# Nanobody variants against Immunity protein 51

Target, Immunity protein 51 from the Telluria group: MSDNSVLGIYTFEGIFEGKAVYEYAHPQEHALHKCMLFLLQEGADALWDSAIIEASKFGFEEVAMDAFSILQTEMLEQKPFVDLHPHIEESLTLGSSLVFYEKP

Starting binder, a 118-residue nanobody: QLQLVESGGGLVQAGGSLRLSCTASGSVRAMGWFRQGPGKEREFVASISWSSGSTYYADSVKGRFTISRDNAKNTLYLQMNSLKSEDTAVYYCAAISYSSPTDRYRHWGKGTRVTVSS

A model of the two together, with the target as the first chain:
Amino acid sequence: MSDNSVLGIYTFEGIFEGKAVYEYAHPQEHALHKCMLFLLQEGADALWDSAIIEASKFGFEEVAMDAFSILQTEMLEQKPFVDLHPHIEESLTLGSSLVFYEKP
Amino acid sequence: QLQLVESGGGLVQAGGSLRLSCTASGSVRAMGWFRQGPGKEREFVASISWSSGSTYYADSVKGRFTISRDNAKNTLYLQMNSLKSEDTAVYYCAAISYSSPTDRYRHWGKGTRVTVSS
């Protein structure tokens, strides 16, 4: 975070209905999912349009953005992030990662 | 190190069938098939969860392709029926290792080529 790069945390709801650009074990098609997107970004302000575009690369449509925050070091030892270290490391390497929640 | 070994690719006439196989060298949580046609980006074909057996298909292959697994042989299959010229591609086996907490496919076979001729 020393050169203006930060890890944005975006929560949203969306429907997986499109072809994903990214190669991952996507959730159930045609169902609503709650998701958390980690996005490596420049600057600490919410980049809502960039987050929506990134969610579409994971195959989500009708994305309703919920909340935004910046990952801080102290969060790494707190839930839910203590369980998400591999996703966080992936986002730093690849630019983004996605957690989806199994909800009907 | 998890390794994936594919087989079964070849030349087949349109309307024909082909079966691909992929054997994994270690425990997996999910496996799938992707393909890359000439001049195209690699795209998802089908996947299966190793624990639940749930299957997922790209719309372009639904009803024609069937993904399956054999847990005893640690082997993934793709039965491809009613093949079309647009199915011509290199087919890649992909896996998520058992211990991986992320859903990104990080283990890839070298690919097996399928050519559908008219």

The site combined a target loop, Tyr22 to Glu29, with helical residues including Phe58, Pro86 and Glu90 and a strand around Ser96. Numbering is sequential along each chain, with no antibody scheme, and every edited position belongs to the binder. All structures and effects were computed, not measured.

## Round 1: p.Arg104His

The predicted interface after p.Arg104His was far less stable than the starting one. Binder Arg104 had rested against target Tyr22 and Phe58, formed a salt bridge with Glu90 and hydrogen-bonded to the Ser96 backbone. Histidine, perhaps too short to span these partners, gave no reliable pose.

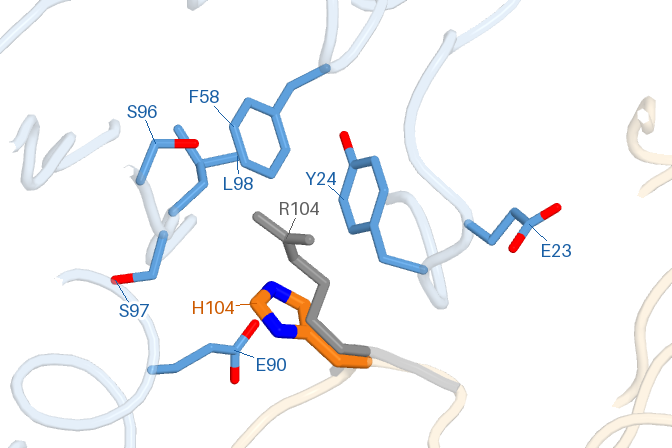
Close-up of p.Arg104His on the earlier pose, with the old side chain gray, the new one orange and target residues, including Phe58, Glu90 and Ser96, blue. Each close-up shows one of several predicted models, with close polar atoms joined by dashes; the text counts only contacts that most of the models share.

## Round 2: p.Thr102Gln/p.Arg104Gly/p.Arg106Lys

The edits p.Thr102Gln/p.Arg104Gly/p.Arg106Lys seemed to hurt predicted binding badly. All three original residues had made polar contacts with target Glu90. The variant could not be placed confidently, and no single edit could be blamed.

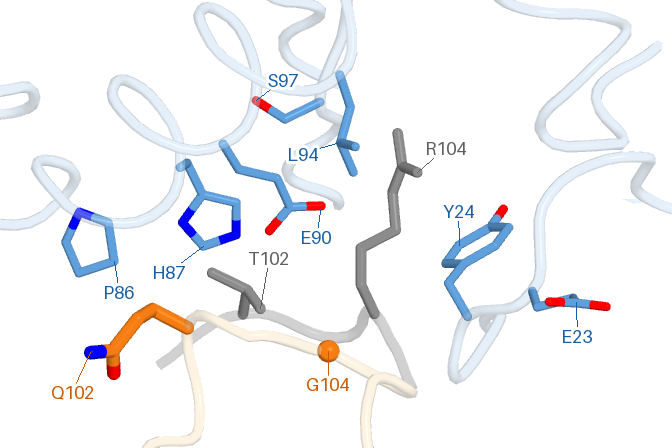
Edits p.Thr102Gln/p.Arg104Gly on the earlier pose, with target Pro86, His87 and Glu90.

## Round 3: p.Asp103Ile/p.Arg104Lys/p.Arg106Leu

With p.Asp103Ile/p.Arg104Lys/p.Arg106Leu, modeled binding appeared greatly diminished. Binder Asp103 had paired backbones with target Ala25, and leucine could not replace the Arg106 salt bridge to target Glu90. Despite the positive charge kept at 104, the pose was uncertain.

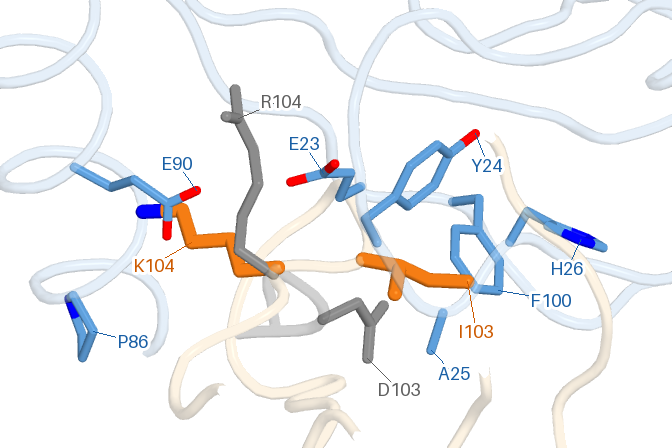
Edits p.Asp103Ile/p.Arg104Lys on the earlier pose, with target Tyr24, Ala25 and Glu90.

## Round 4: p.Tyr105Val/p.Arg106His

Computed against the best design so far, still the start, p.Tyr105Val/p.Arg106His was negative for binding. Binder Tyr105 had lain along target Glu23 to Ala25. No dependable pose emerged, possibly because valine covers less of that loop and a mostly neutral histidine pairs poorly with target Glu90.

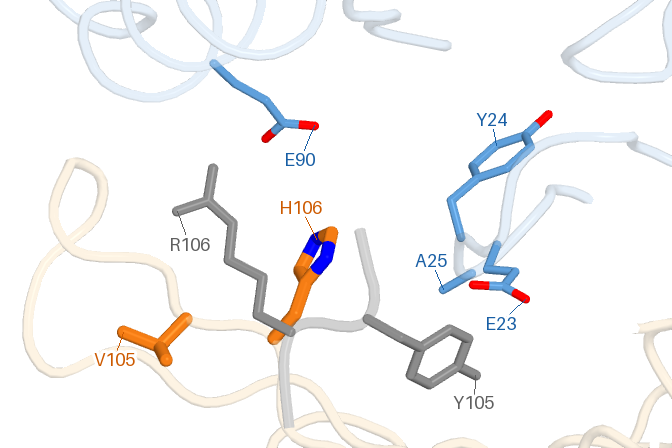
Edits p.Tyr105Val/p.Arg106His on the earlier pose, with target Glu23, Tyr24, Ala25 and Glu90.

## Round 5: p.Arg104Phe

After p.Arg104Phe, the interface was predicted to be much less stable. A ring might suit target Tyr22 and Phe58, but phenylalanine offers none of arginine's side-chain hydrogen bonds. The binder's placement was unresolved.

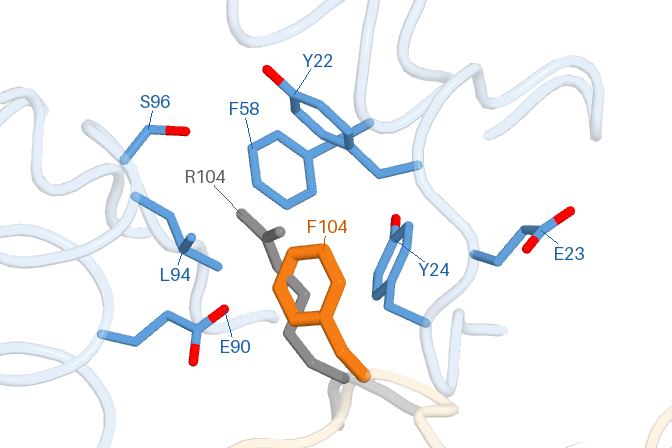
Edit p.Arg104Phe with target Tyr22, Phe58 and Ser96.

## Round 6: p.Arg104Asp

The edit p.Arg104Asp seemed very harmful to modeled binding. A short acid replaced the arginine that had reached target Glu90 and Ser96, suggesting lost reach and charge repulsion, though there was no trustworthy pose to inspect.

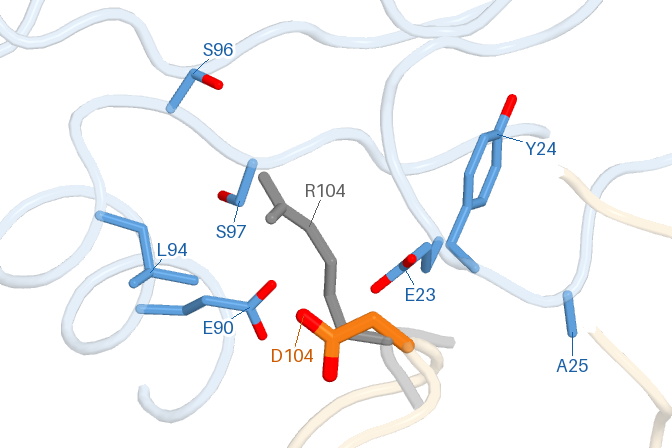
Edit p.Arg104Asp on the earlier pose, with target Glu90, Leu94 and Ser96.

## Round 7: p.Pro101Gln/p.Asp103Tyr/p.Tyr105Val

In the presence of p.Pro101Gln/p.Asp103Tyr/p.Tyr105Val, predicted binding fell sharply. Binder Pro101 had touched target Pro86, while positions 103 and 105 had held the target loop by its backbone. Retaining Arg104 was not enough to define a pose.

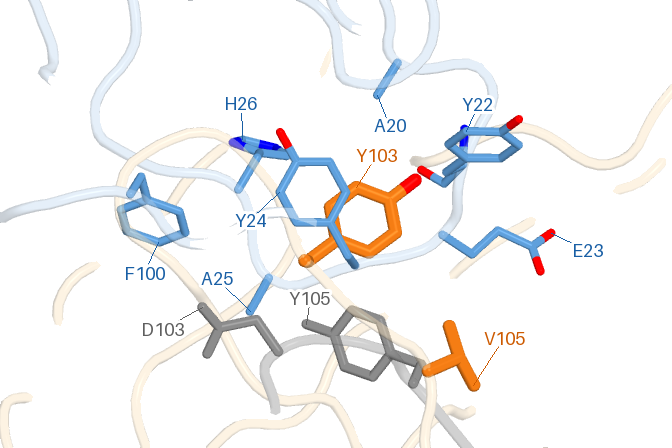
Edits p.Asp103Tyr/p.Tyr105Val on the earlier pose, with target Tyr22 to His26.

## Round 8: p.Arg104Ser/p.Arg106Val

The computed outcome of p.Arg104Ser/p.Arg106Val was strongly negative for binding. Both arginines that had formed salt bridges with target Glu90 became short, uncharged residues, and the binder found no convincing position.

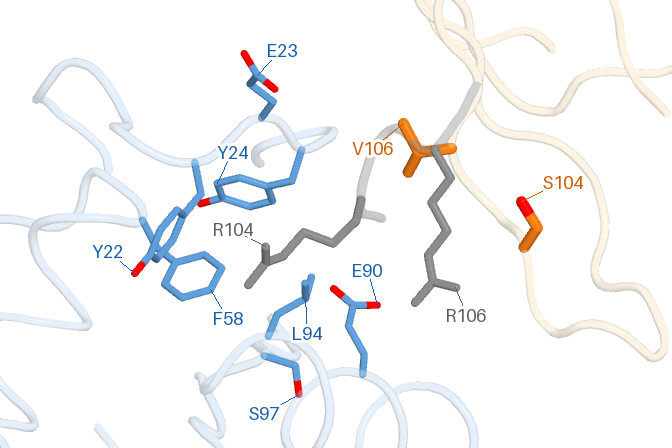
Edits p.Arg104Ser/p.Arg106Val on the earlier pose, with target Tyr22, Phe58 and Glu90.

## Round 9: p.Pro101Ile

The predicted interface after p.Pro101Ile was far more stable, making this the best design so far. Isoleucine met target Pro86 just as proline had. Binder Asp103 moved its packing from target Ala25 to Tyr24, and binder Arg104 lost its salt bridge to target Glu90. The binder loop may have settled differently, but the contacts did not clearly explain so large a gain.

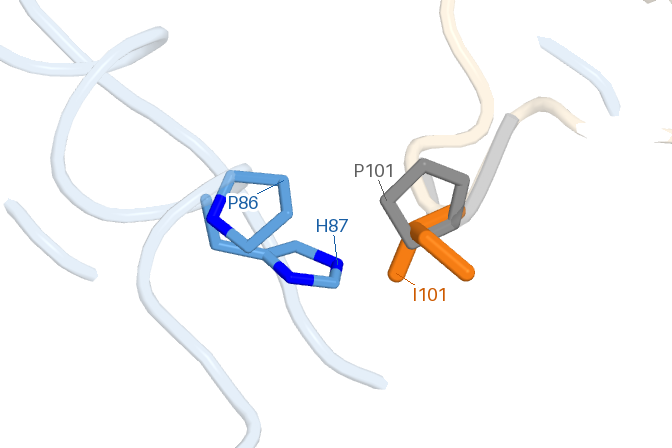
Edit p.Pro101Ile with target Pro86 and His87.

## Round 10: p.Thr102Tyr/p.Arg104His

Added to the Ile101 design, p.Thr102Tyr/p.Arg104His seemed to hurt predicted binding severely. Binder Thr102 had fitted against target Pro86, His87 and Glu90; the new contacts were indeterminate. Histidine at 104 had already fared poorly alone, so tyrosine's share was unclear.

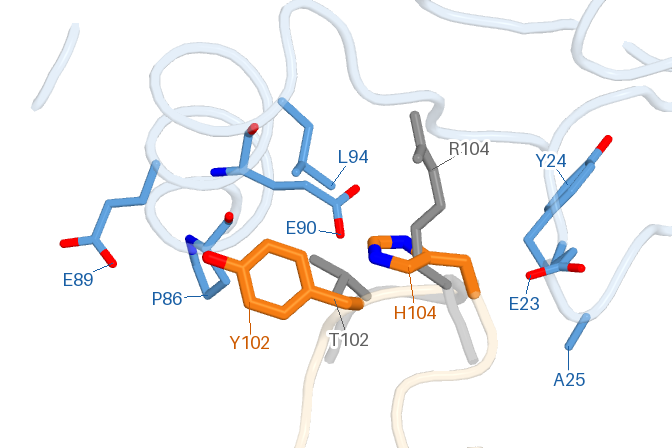
Edits p.Thr102Tyr/p.Arg104His on the earlier pose, with target Pro86, Glu90 and Leu94.

## Round 11: p.Ile101Leu/p.Tyr105Val

With p.Ile101Leu/p.Tyr105Val, modeled binding appeared diminished. The binder adopted a different pose, in which position 101 left target Pro86 and only grazed target Ser50. Val105 had no steady partner, whereas tyrosine had covered target Tyr24 and Ala25 and paired backbones with Glu23.

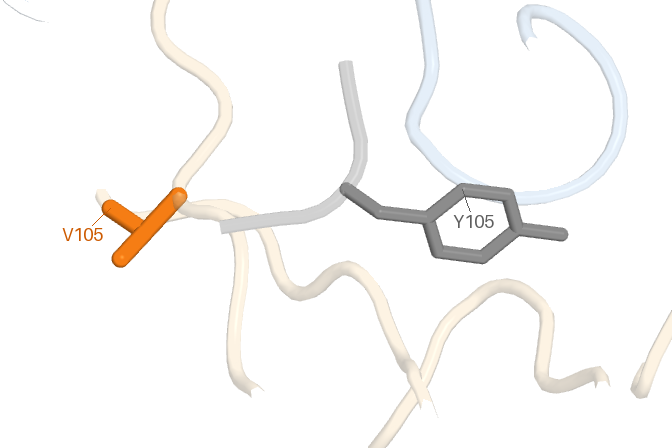
Edit p.Tyr105Val, with the old binder laid onto the new pose and no target residue near enough to draw.

## Round 12: p.Tyr56Asn/p.Arg104Ser/p.Tyr105Arg

Computed against the best design so far, p.Tyr56Asn/p.Arg104Ser/p.Tyr105Arg was heavily unfavorable. Along with Arg104, the binder gave up rings that had contacted target His26 and Gln28 (from position 56) and Tyr24 and Ala25 (from 105). No credible pose remained.

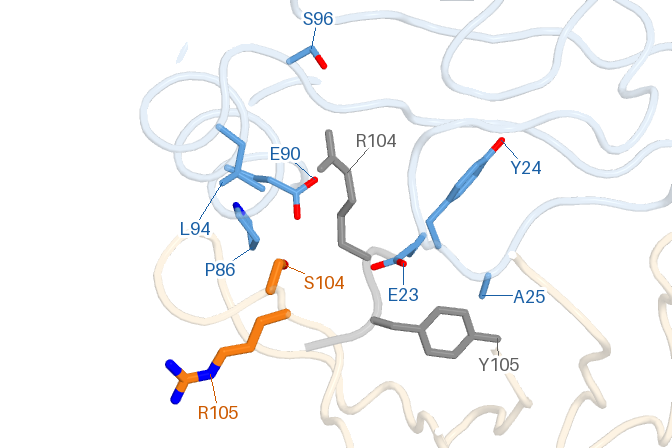
Edits p.Arg104Ser/p.Tyr105Arg on the earlier pose, with target Tyr24, Ala25 and Glu90.

## Round 13: p.Tyr56Ala/p.Asp103Thr/p.Tyr105Trp

The interface after p.Tyr56Ala/p.Asp103Thr/p.Tyr105Trp was expected to be far less stable. All three positions had lined the target loop, with Asp103 also touching target Phe100. The pose was doubtful and the effects could not be separated.

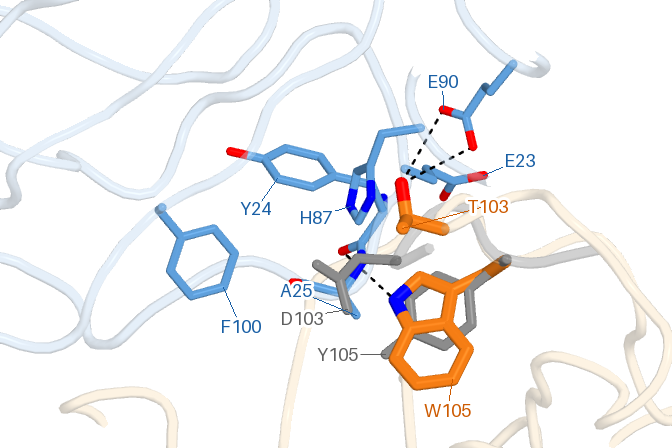
Edits p.Asp103Thr/p.Tyr105Trp with target Tyr24, Ala25 and Phe100.

## Round 14: p.Thr102Gly/p.Asp103Tyr

The pair p.Thr102Gly/p.Asp103Tyr seemed to weaken predicted binding greatly. Glycine removed the hydroxyl available to target Glu90, and tyrosine added bulk near target Tyr24 and Phe100. Without a settled pose, either could have been responsible.

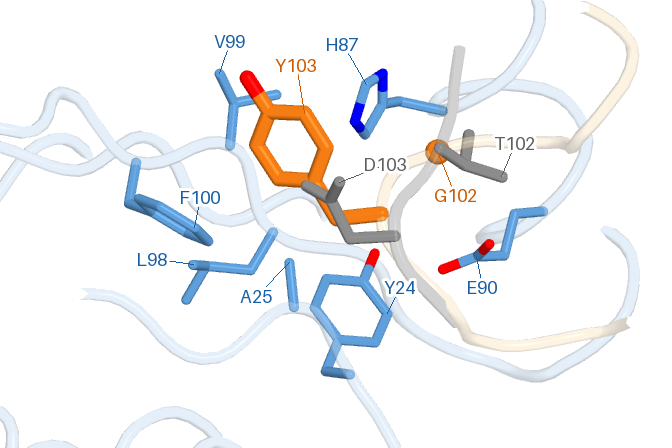
Edits p.Thr102Gly/p.Asp103Tyr with target Tyr24, Glu90 and Phe100.

## Round 15: p.Ala30Trp/p.Tyr56Pro/p.Thr102Gly

In the presence of p.Ala30Trp/p.Tyr56Pro/p.Thr102Gly, modeled binding appeared enhanced, and all three edits were carried forward with Ile101. The large Trp30 reached target Ala25, where alanine had made no lasting contact. Position 56 exchanged target His26 for Pro27 while keeping Gln28, and Gly102 only brushed target Pro86 and Glu90.

New hydrogen bonds linked binder Tyr57, Asp59 and Asp103 to target Gln28, Glu29 and His87, respectively, although positions 103 and 104 lost some packing. A broader hold on the target loop may have helped, but no edit was tested alone.

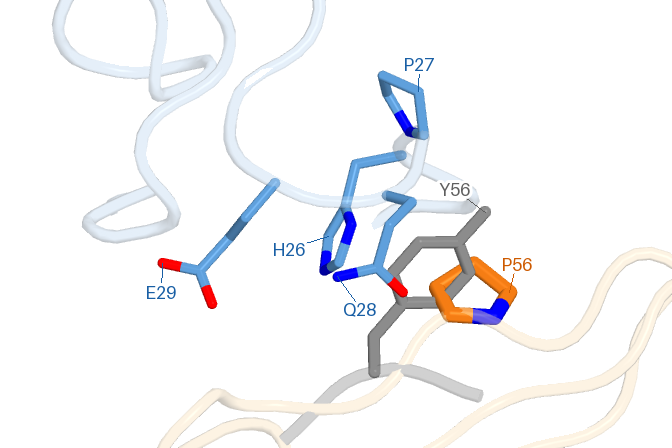
Edit p.Tyr56Pro with target His26 to Glu29.

## Round 16: p.Gly102His/p.Arg104His/p.Tyr105Trp

Relative to that new best design, p.Gly102His/p.Arg104His/p.Tyr105Trp was computed to be far worse for binding. Binder Arg104 had lain against target Tyr22, Tyr24 and Leu94 and bonded to both the backbone and side chain of Ser96. Histidine probably could not do the same, but the pose was ambiguous and the other edits may have contributed.

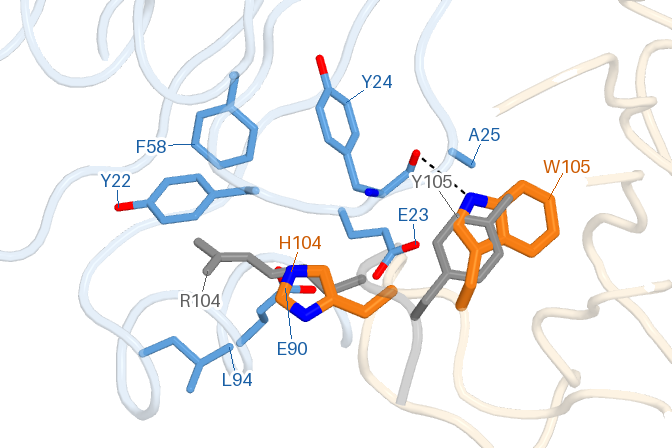
Edits p.Arg104His/p.Tyr105Trp with target Tyr22, Tyr24 and Leu94.

## Round 17: p.Ile101Pro/p.Asp103Val

The predicted interface after p.Ile101Pro/p.Asp103Val was more stable, and both edits were kept. Isoleucine had by then been touching target Glu89, whereas the restored proline met both Pro86 and Glu89. Val103 kept the backbone bonds to target Ala25 and Glu90 and traded a hydrogen bond to His87 for packing against Tyr24. Binder Asp59 lost its bond to target Glu29. A compact nonpolar residue plausibly suited the target's Tyr24 ring, though valine's effect was not isolated.

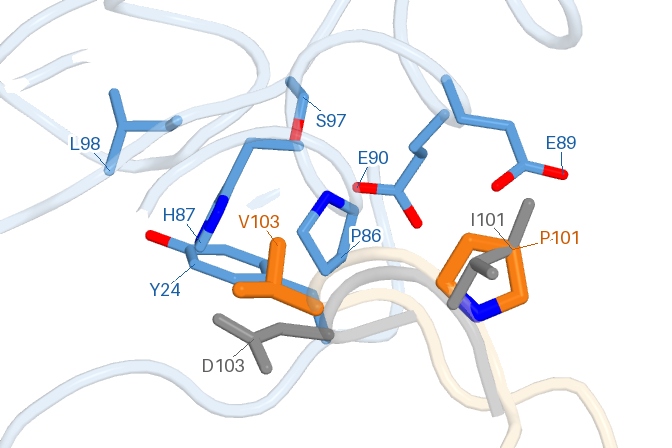
Edits p.Ile101Pro/p.Asp103Val with target Tyr24, Pro86 and Glu89.

## Round 18: p.Arg104Trp

The edit p.Arg104Trp seemed to hurt computed binding badly. Tryptophan kept most of arginine's contacts and added target Phe58, but lost Tyr24 and the bond to the Ser96 side chain. The pose shifted, and binder Gly102 lost a backbone bond with target Pro86. The rigid ring apparently could not match arginine's flexible reach and multiple hydrogen-bond donors.

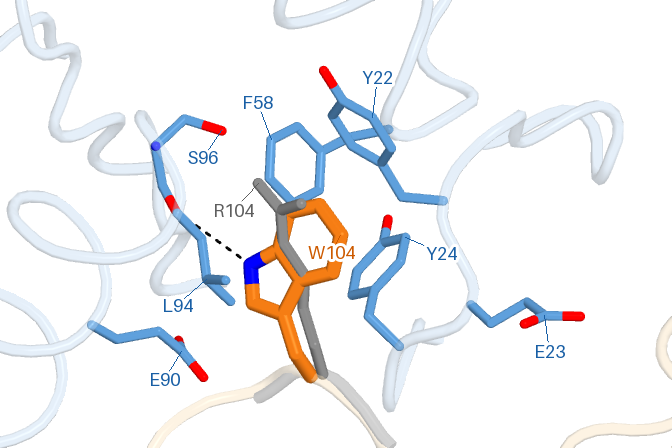
Edit p.Arg104Trp with target Tyr22, Phe58 and Ser96.

## Round 19: p.Pro101Thr/p.Val103Tyr

With p.Pro101Thr/p.Val103Tyr, predicted binding appeared much reduced. Tyr103 added packing against target His87 and Phe100, but Thr101 only skimmed target Pro86, Glu89 and Glu90. Binder Gly102 again lost its bond to target Pro86, suggesting a looser fit against the helix.

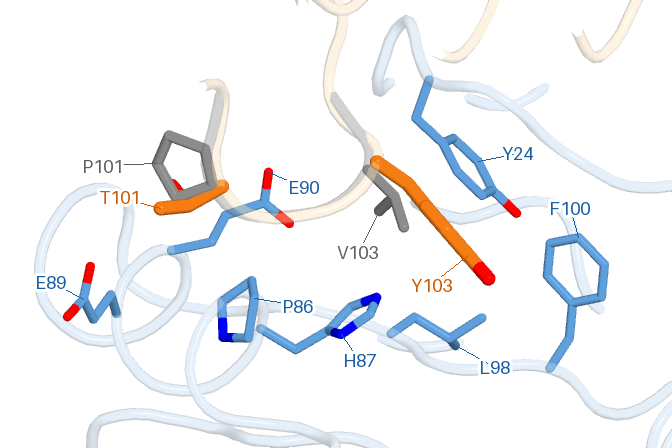
Edits p.Pro101Thr/p.Val103Tyr with target Pro86, His87 and Phe100.

## Overall best design

The round 17 design ranked highest, with predicted binding far better than the start. Its net edits were p.Ala30Trp/p.Tyr56Pro/p.Thr102Gly/p.Asp103Val.

Final sequence: QLQLVESGGGLVQAGGSLRLSCTASGSVRWMGWFRQGPGKEREFVASISWSSGSTPYADSVKGRFTISRDNAKNTLYLQMNSLKSEDTAVYYCAAISYSSPGVRYRHWGKGTRVTVSS

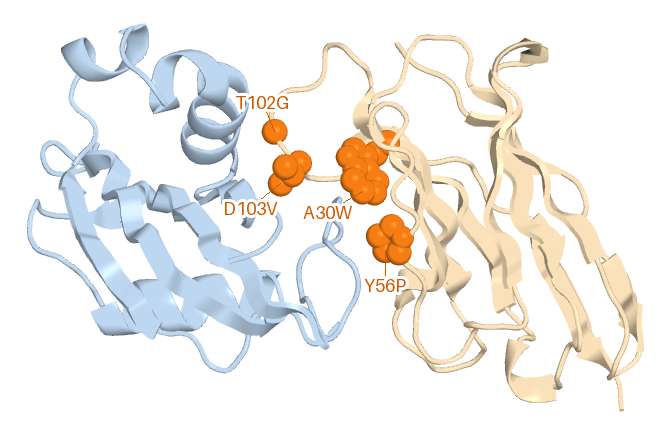
The whole final complex, with the target pale blue, the binder pale orange and side chains that differ from the start as orange spheres.

## What this target wants from a binder

The predictions favored a binder loop, positions 101 to 106, that bridged the target's loop and helix. Arg104 had the clearest support, probably because it combined a long packing surface with hydrogen bonding to target Ser96; its salt bridge was dispensable. Tyr105 covered target Tyr24 and Ala25, the backbones of 103 and 105 paired with target Ala25 and Glu23, and Arg106 supplied a positive charge for target Glu90.

The preferred combination also had compact Pro101 and Gly102 against target Pro86, nonpolar Val103 beside target Tyr24, and Trp30 and Pro56 along the target loop. Binder Phe34, Arg42 and Trp108 surrounded target Glu23, and binder Phe44 met target His26, but these were never varied.

The predictions argued most strongly against replacing Arg104. They also disfavored replacing Tyr105 or Arg106 and putting bulky residues at 102 or 103, although those edits were only seen in combinations.